Student: The target is secoisolariciresinol dehydrogenase from Pentapetalae, with this sequence: MIPAKKGSIITIGSVSSSVGGVASHAYTSSQHAVVGLTKNVAAELGQFGIRVNCLSPYFIATPLTMNFFRMDESDASSVYSNLKEVALCSEDVAEAALFLGSDESKYMSGQNLALDGGFTVINPVFGLFAKPK

The starting minibinder is: GHLDPNIEAIIIDTVEDDDGEVVVDPIKAAGMTVTLVLVDKDGNVRAVVIENVSRDDLRQIVVDMVDRRSFETTLSMVAKMGEVIRELVQ

Backbone model:
């Protein structure tokens, strides 16, 4: 064991860690469990100054996701996004991981950080700010 | 083993040089240690320790991991993640 080292543990989740309706029953359950694990490990390891956080991205168009969902480029560009003019990419996850691994996030622990353009916290169906017809 | 489509976890660890060492190449002193922990659907675990990782290297590592991420994670894989984390910090 290396007790003198500071640590930052990052688990990777998804938007399915906090909402339903975008994945299978099994996957959605497992992703909520990742958040539970993150919180409980953060509680255990905080006494050693080790932070534990979950990074939960929205859809990212990759060869794997495109094949899994049987999508082409046109399908990928039509995936709903609350935040317009921007697409989430793997590099955005990398930058968030860099932040969680650095001293800039030194007091963040037990958190589920969503990279989702607001998807998990905004309901567009009500349409309060929708453009007039 | 090759764990490509079932890999669901990443662990990033930052190392300080608390022996005062040293050394001092300021650029090298800023490097971090990253441990990637990859758990597949069969419970196989791969842990890769990468030292003195630059920001650009970490970006590429995370990009590659995200490109291989599984969307079929199970509760047993999550339980295995917890076991591995405990072993890494013992």
């Amino acid at each position: 064991m290396i007790p003198a080292k500071k640590g930052s543990i990052i688990t990777i989740g998804s938007v399915s860690s906090s909402v339903g309706g975008v994945a299978s029953h099994a996957y959605t359950s497992s992703q909520h469990a990742v958040v539970g694990l993150t919180k409980n490990v953060a509680a255990e390891l905080g006494q050693f100054g080790i932070r534990v956080n979950c990074l939960s991205p929205y859809f990212i168009a990759t060869p794997l996701t495109m094949n899994f969902f049987r999508m082409d480029e046109s399908d990928a560009s039509s995936v709903y996004s609350n935040l317009k003019e921007v697409a989430l990419c793997s590099e955005d996850v990398a930058e968030a991981a860099l932040f969680l691994g650095s001293d800039e996030s030194k007091y963040m622990s037990g958190q589920n950080l969503a990279l989702d353009g607001g998807f998990t916290v905004i309901n567009p169906v009500f349409g309060l700010f929708a453009k007039p017809k | 083993g090759h764990l490509d489509p079932n890999i669901e976890a990443i662990i990033i660890d930052t190392v300080e040089d608390d022996d005062g060492e040293v050394v001092v190449d300021p650029i090298k002193a800023a490097g971090m240690t990253v441990t990637l922990v990859l758990v597949d659907k069969d419970g196989n675990v791969r842990a890769v320790v990468i030292e003195n990782v630059s920001r650009d290297d970490l970006r590429q590592i995370v990009v590659d991991m995200v490109d291989r991420r599984s969307f079929e994670t199970t509760l047993s894989m999550v339980a295995k993640m917890g076991e591995v984390i405990r072993e890494l910090v013992q």

Tutor: Every structure and binding effect we discuss is a computational prediction rather than a measurement.

Student: Is the binder variant with T14W and Q90K expected to be affinity-enhancing or affinity-reducing?

Tutor: Expected to be reducing. Binder Thr14, in the first strand, has no stable target contact, and tryptophan only grazes target Ile12 and Gln31. At the binder's end, Lys90 loses glutamine's light touch on target Met1. The starting design remains the template, the best design so far and the basis for the next variant.

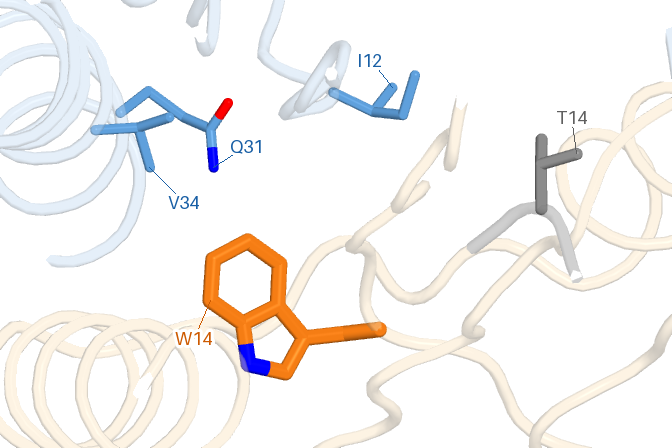
T14W near target Ile12, Gln31 and Val34, with the old side chain gray, the new one orange and target residues blue. Only one of the repeated predictions is pictured each time, with dashes for its possible hydrogen bonds; the text counts only contacts that most of the models share.

Student: Does the variant with E8W, I10Y and L58W outperform the template at binding?

Tutor: No, it is predicted to underperform. Binder Trp8 and Tyr10, at previously little-engaged positions, pack against target Ile2 and Ile9 and add backbone hydrogen bonds. Binder Trp58 reaches target Ala97 as well as Leu98. These added contacts don't explain the decline, and the template stays.

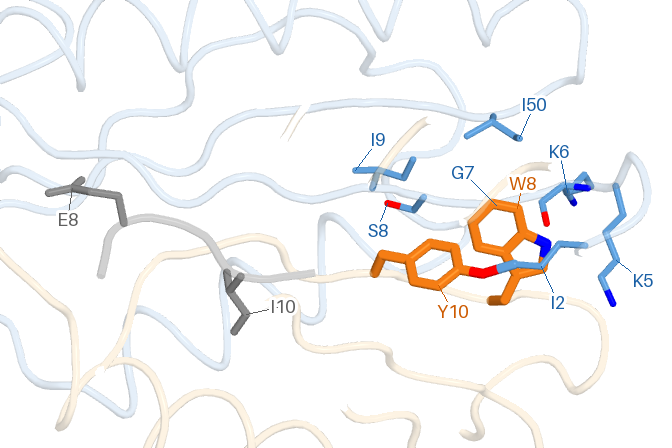
E8W and I10Y near target Ile2, Ser8, Ile9 and Ile50.

Student: Do R69Q and T74D leave binding unchanged?

Tutor: No, predicted binding goes up. Binder Arg69 hydrogen-bonds to the backbone of target Ile12 and Gly13, whereas Gln69 only brushes them. Asp74, in the same binder loop, lightly meets target Ala26 as well as Ser30. The pose shifts: binder Met32 gains target Leu98 and Ser102, and binder Thr33 pairs its backbone with target Ser8. That repositioning may be the benefit. Both substitutions enter the template.

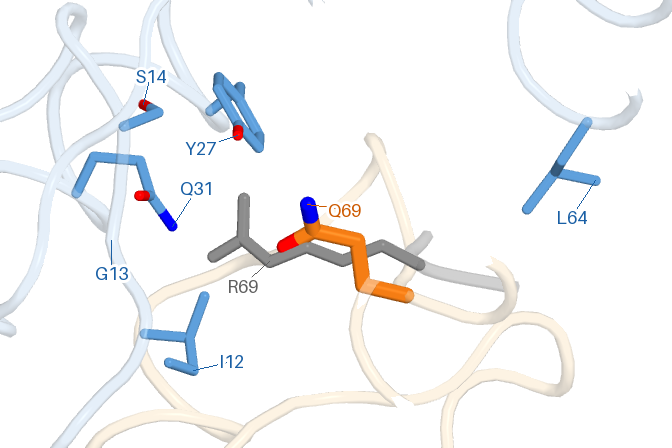
R69Q near target Ile12, Gly13 and Leu64.

Student: If we make L36K, R55L and L75K, do we lose affinity?

Tutor: Yes, predicted affinity falls sharply, and no reliable pose emerges. In the template, binder Leu36 rests on target Ile10, binder Arg55 on target Leu98, and binder Leu75 skims the target helix around Ser30. Putting charged lysines at hydrophobic positions is plausibly costly, but no single culprit is isolated.

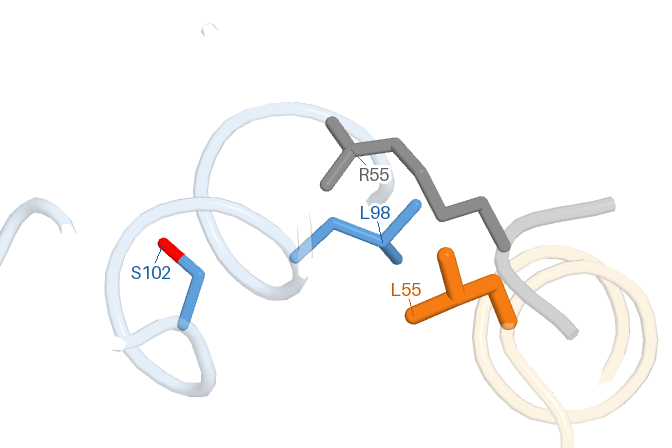
R55L near target Leu98 and Ser102.

Student: What's the binding verdict on K41T with M81Q?

Tutor: Unfavorable: weaker predicted binding. Binder Thr41 sits more snugly against target Leu64 than lysine does. But binder Met81, in the second helix, packs against target Leu37, while glutamine merely grazes it, along with Thr11 and Val34. A polar amide probably suits this largely hydrophobic patch poorly.

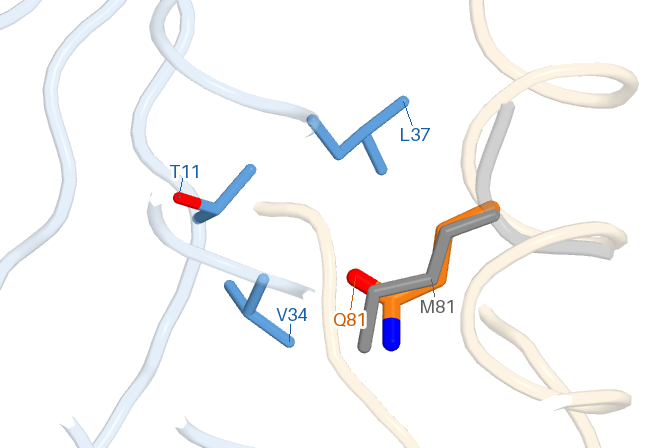
M81Q near target Thr11, Val34 and Leu37.

Student: Following T35I and D74A, how does the binder compare with the template?

Tutor: It is predicted to bind far worse. Binder Ile35, in the third strand, keeps threonine's backbone bonds to target Ser8 and Ile10, and binder Ala74 loses only a faint contact with target Ala26. Elsewhere, some packing on target Leu98 and Leu37 disappears while hydrogen bonds appear. The contacts don't account for so large a drop.

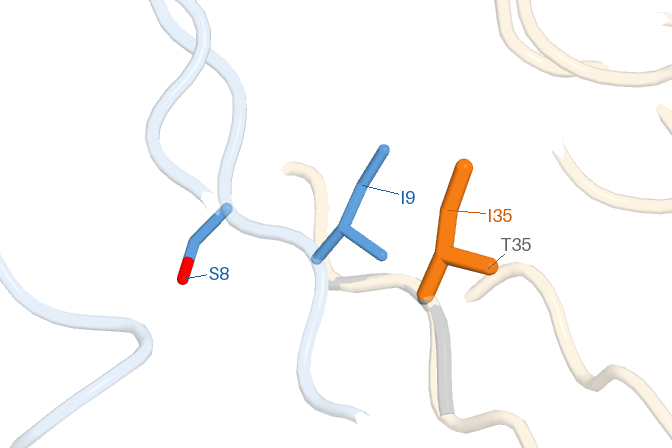
T35I near target Ser8 and Ile9.

Student: Are T33Y, L58T and V78N expected to enhance or reduce affinity?

Tutor: Expected to reduce it greatly, leaving no trustworthy pose. Binder Val78 normally nestles among target Ser30, Ala33, Val34 and Leu37, and binder Leu58 lies against target Leu98. Making both polar probably undermines the packing of both helices. Changing binder Thr33, whose backbone pairs with target Ser8, may contribute too.

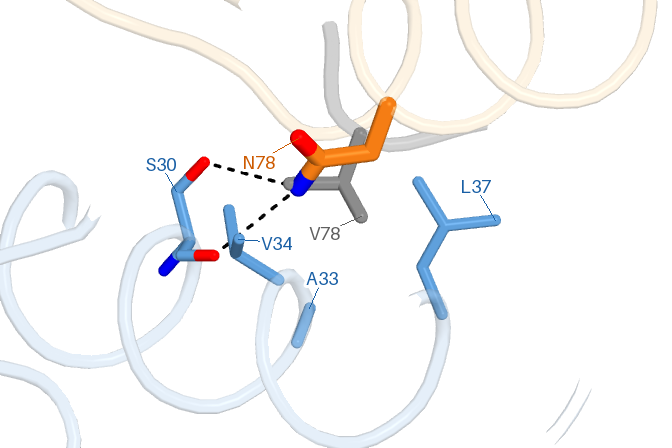
V78N near target Ser30, Ala33, Val34 and Leu37.

Student: Does the variant with V37I and M81Q outperform the template?

Tutor: No, it is predicted to underperform by a wide margin. Binder Ile37 preserves valine's backbone bonds to target Ile10 and Ile12 and adds contact with Ile9. Binder Gln81 again loosens the packing on target Leu37. Appearing in a second setback makes glutamine the likelier suspect, though the larger loss here is unexplained.

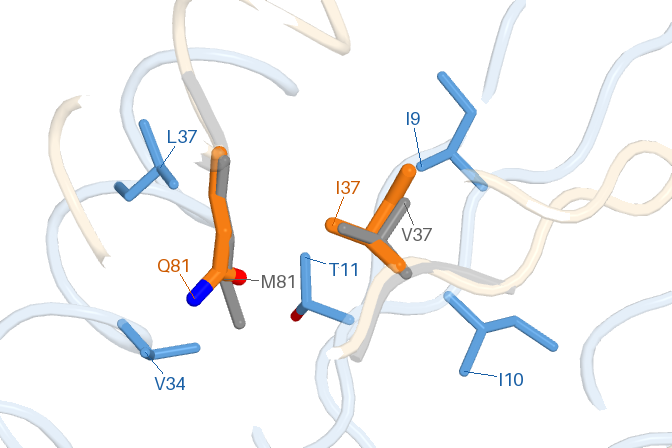
V37I and M81Q near target Ile9, Thr11, Val34 and Leu37.

Student: Do V34N and L75Q leave binding unchanged?

Tutor: No, modelled binding goes down steeply, and the binder cannot be placed with confidence. In the template, binder Val34 packs against target Ile10, while binder Leu75 only skims target Ser29, Ser30 and Ala33. Swapping both for amides could weaken the interface or the binder's own hydrophobic core.

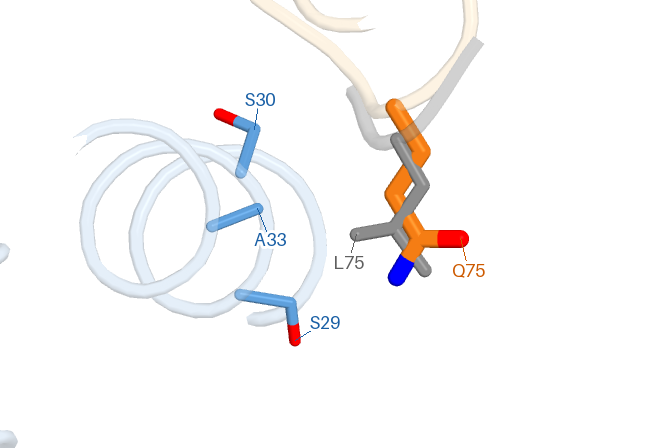
L75Q near target Ser29, Ser30 and Ala33.

Student: If we make L58V and I85E, do we lose affinity?

Tutor: Yes, computed affinity falls a long way. Binder Val58 still meets target Leu98, but binder position 85 trades isoleucine against target Val41 for glutamate against target Ile9. The pose shifts, and binder Met32 loses its packing. A carboxylate is costly to pull out of water onto a hydrophobic surface, which may explain the loss.

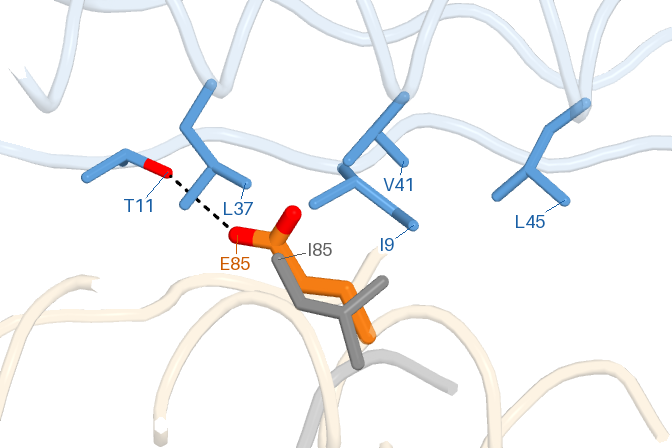
I85E near target Ile9, Val41 and Leu45.

Student: What's the binding verdict on A30R, D67E and G82A?

Tutor: Indifferent: no real change is predicted. Binder position 30 has no lasting target contact either way. Binder Glu67 keeps aspartate's hydrogen bond to target Ser90 and adds packing there and on Thr62, while binder Ala82 firms up contact with target Leu37. The extra contacts bring no clear gain, so nothing is carried forward.

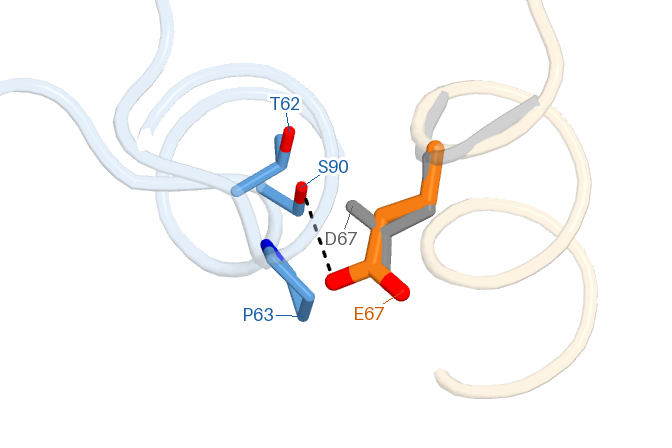
D67E near target Thr62, Pro63 and Ser90.

Student: Following M32L and V37I, how does the binder compare with the template?

Tutor: It is predicted to bind comparably. Binder Leu32 retains target Ser102 but loses methionine's contacts with Leu98 and Gly101. Binder Ile37 makes the same contacts as valine. Its tolerance here strengthens the suspicion that M81Q is the problem when those two are paired. The template stays.

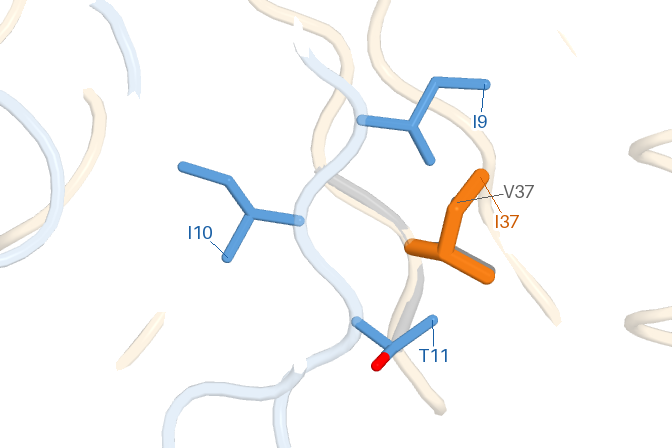
V37I near target Ile9, Ile10 and Thr11.

Student: Are A30Q, T35F and V89M expected to be affinity-enhancing or affinity-reducing?

Tutor: Expected to be reducing. Binder Gln30 stays unengaged, binder Phe35 reproduces threonine's contacts, and binder Met89 reaches target Ile9 as well as Leu45. Binder Met32, Val37 and Met81 lose the same contacts as in the T35I variant, so a larger hydrophobic residue at 35 may disturb the fit.

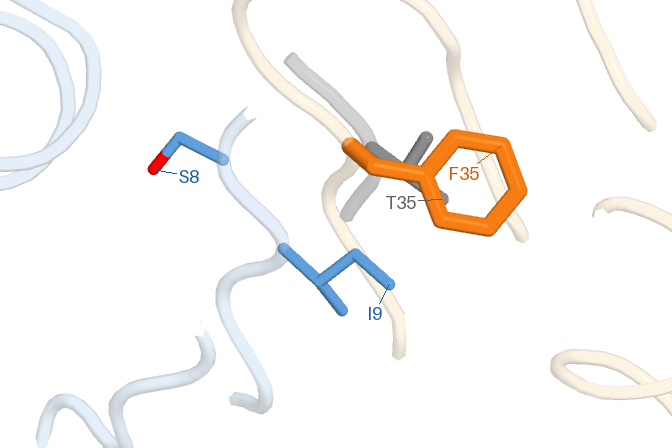
T35F near target Ser8 and Ile9.

Student: Does the variant with M32S and L36F outperform the template?

Tutor: No, it underperforms in the prediction. Binder Met32 spans target Leu98, Gly101 and Ser102, whereas the short serine only brushes target Lys6 and Gly101. Binder Phe36 keeps target Ile10 and adds Ala97, but neighboring binder Val37 loses target Thr11. Either the shorter loop residue or the bulkier strand residue could be responsible.

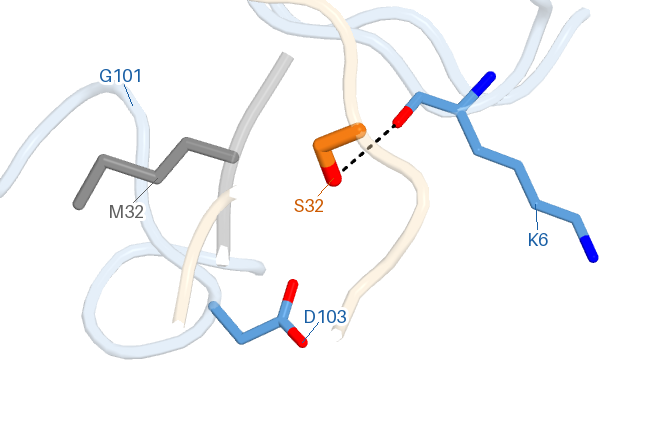
M32S near target Lys6, Gly101 and Asp103.

Student: Do L36W, D74Y and V78F leave binding unchanged?

Tutor: No, predicted binding goes far down, with no dependable pose. Binder Leu36 already fits against target Ile10, and binder Val78 against the target helix from Ser30 to Leu37, so large rings may overcrowd those sites. Binder Asp74 has only glancing contacts, and tyrosine's share is unclear.

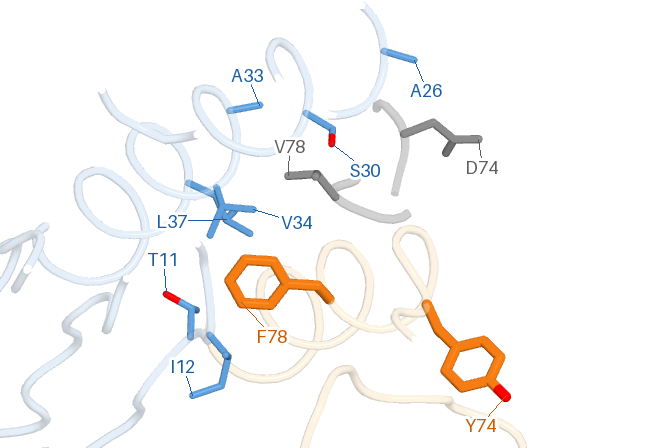
V78F and D74Y, laid onto the template's pose, near target Ala26, Ser30, Ala33, Val34 and Leu37.

Student: If we make D13N, F71Y and T73V, do we lose affinity?

Tutor: No, we are predicted to gain it. Binder position 13 has no stable contact before or after, and binder Tyr71 gives up phenylalanine's packing on target Leu64 and Thr65. Binder Val73 keeps its backbone bond to target Ser30 but loses threonine's side-chain bonds to Ser30 and Gln31.

The gain may instead come from a shifted pose, in which the binder's first strand pairs with the target backbone: binder Glu8 with target Ile12, and binder Ile10 with target Ile10. No one substitution can take the credit, and all three enter the template.

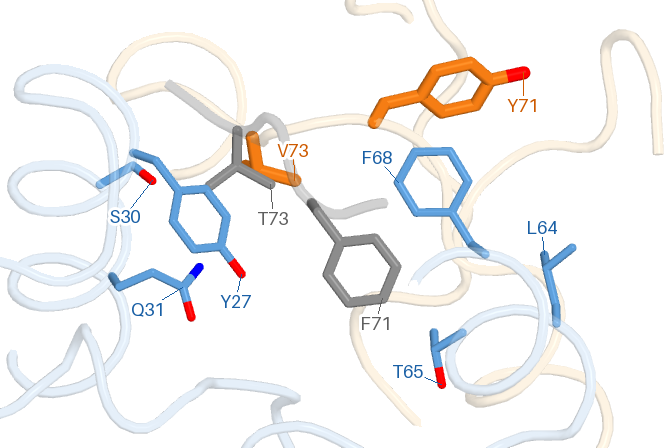
T73V and F71Y near target Tyr27, Ser30, Gln31, Leu64 and Thr65.

Student: What's the binding verdict on I27V with L58P?

Tutor: Unfavorable: much weaker predicted binding, and no credible pose. In this template, binder Ile27 covers target Leu98, Gly101 and Ser102, and binder Leu58 also meets that leucine. Valine has less reach, but proline is the stronger suspect, since it lacks the backbone amide hydrogen that helps hold a helix together.

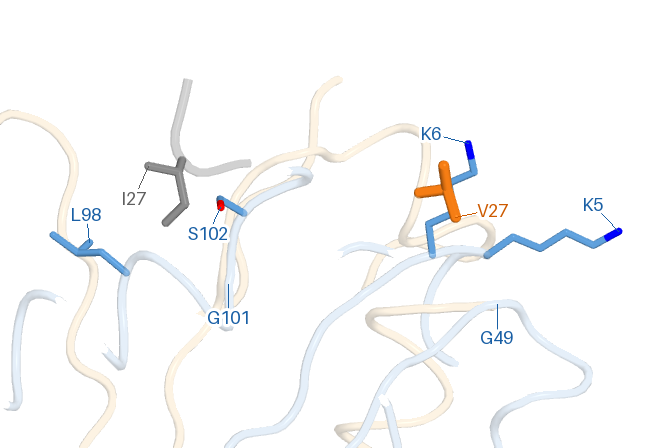
I27V, laid onto the template's pose, near target Leu98, Gly101 and Ser102.

Student: Following A9V and R55Y, how does the binder compare with the template?

Tutor: It is predicted to bind better. Binder Ala9 lies against target Thr11, whereas Val9 meets target Gly101. Binder Tyr55 keeps arginine's contact with target Leu98, now offering an uncharged aromatic side chain. The pose shifts and the strand pairing rearranges, with binder Glu8 leaving target Ile12 and bonding to the backbone of target Met1. Either the new pairing or the tyrosine may help, despite binder Asp4 approaching the like-charged target Asp103. Both substitutions are kept.

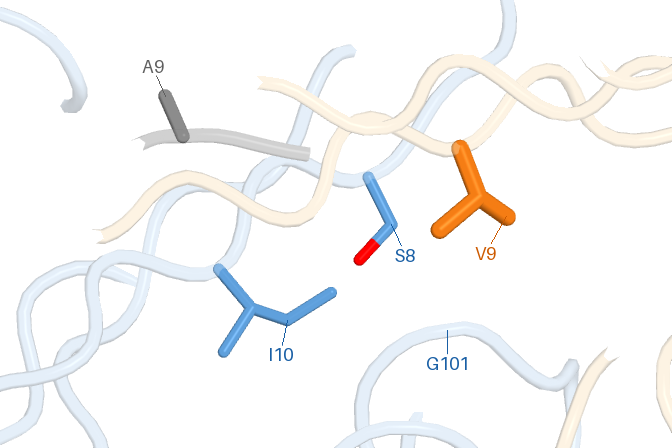
A9V near target Ser8, Ile10 and Gly101.

Student: Which design is best overall?

Tutor: That last variant, which carries A9V, D13N, R55Y, R69Q, F71Y, T73V and T74D. It is predicted to bind far better than the start, with a confidently modelled interface. Its sequence is: GHLDPNIEVIIINTVEDDDGEVVVDPIKAAGMTVTLVLVDKDGNVRAVVIENVSYDDLRQIVVDMVDRQSYEVDLSMVAKMGEVIRELVQ

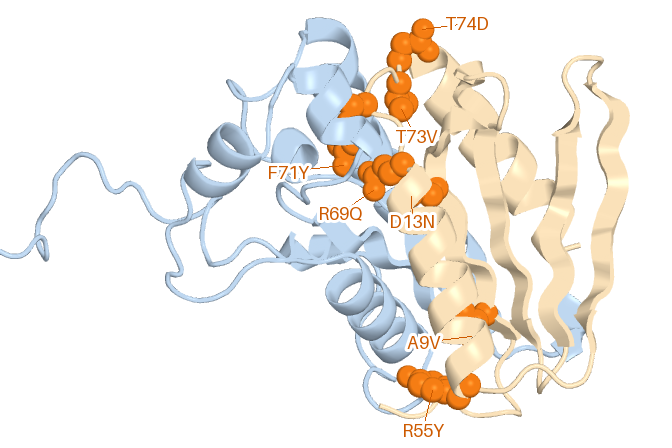
The final complex, with the target pale blue, the binder pale orange and side chains that differ from the start as orange spheres.

Student: What does this target want from a binder?

Tutor: The predictions favor a strand paired with the target's backbone, supported by hydrophobic helix faces. Binder Glu8, Ile10 and Ile12 pair with the target strand from Ser8 to Ile12, while binder Val9 and Ile11 add nonpolar packing.

On the binder's first helix, Tyr55 and Leu58 cover target Leu98, and valines at 62, 63 and 66 lie along target Ser90 to Ala94. On its second, compact Val78, flexible Met81 and Ile85 meet the target surface including Val34, Leu37 and Ile9. Salt bridges join binder Arg59 to target Glu95 and binder Arg86 to target Glu44, though no variant tests them. In the final pose's connecting loop, binder Gln69 bonds to the backbone of target Gly13, and binder Tyr71 and Val73 rest on target Tyr27.

The predictions disfavor variants with polar or charged residues at binder 78, 81 or 85, proline at 58, or large rings at 36 and 78. Because substitutions always come in groups, those preferences are inferences, and extra contacts alone don't ensure stronger predicted binding.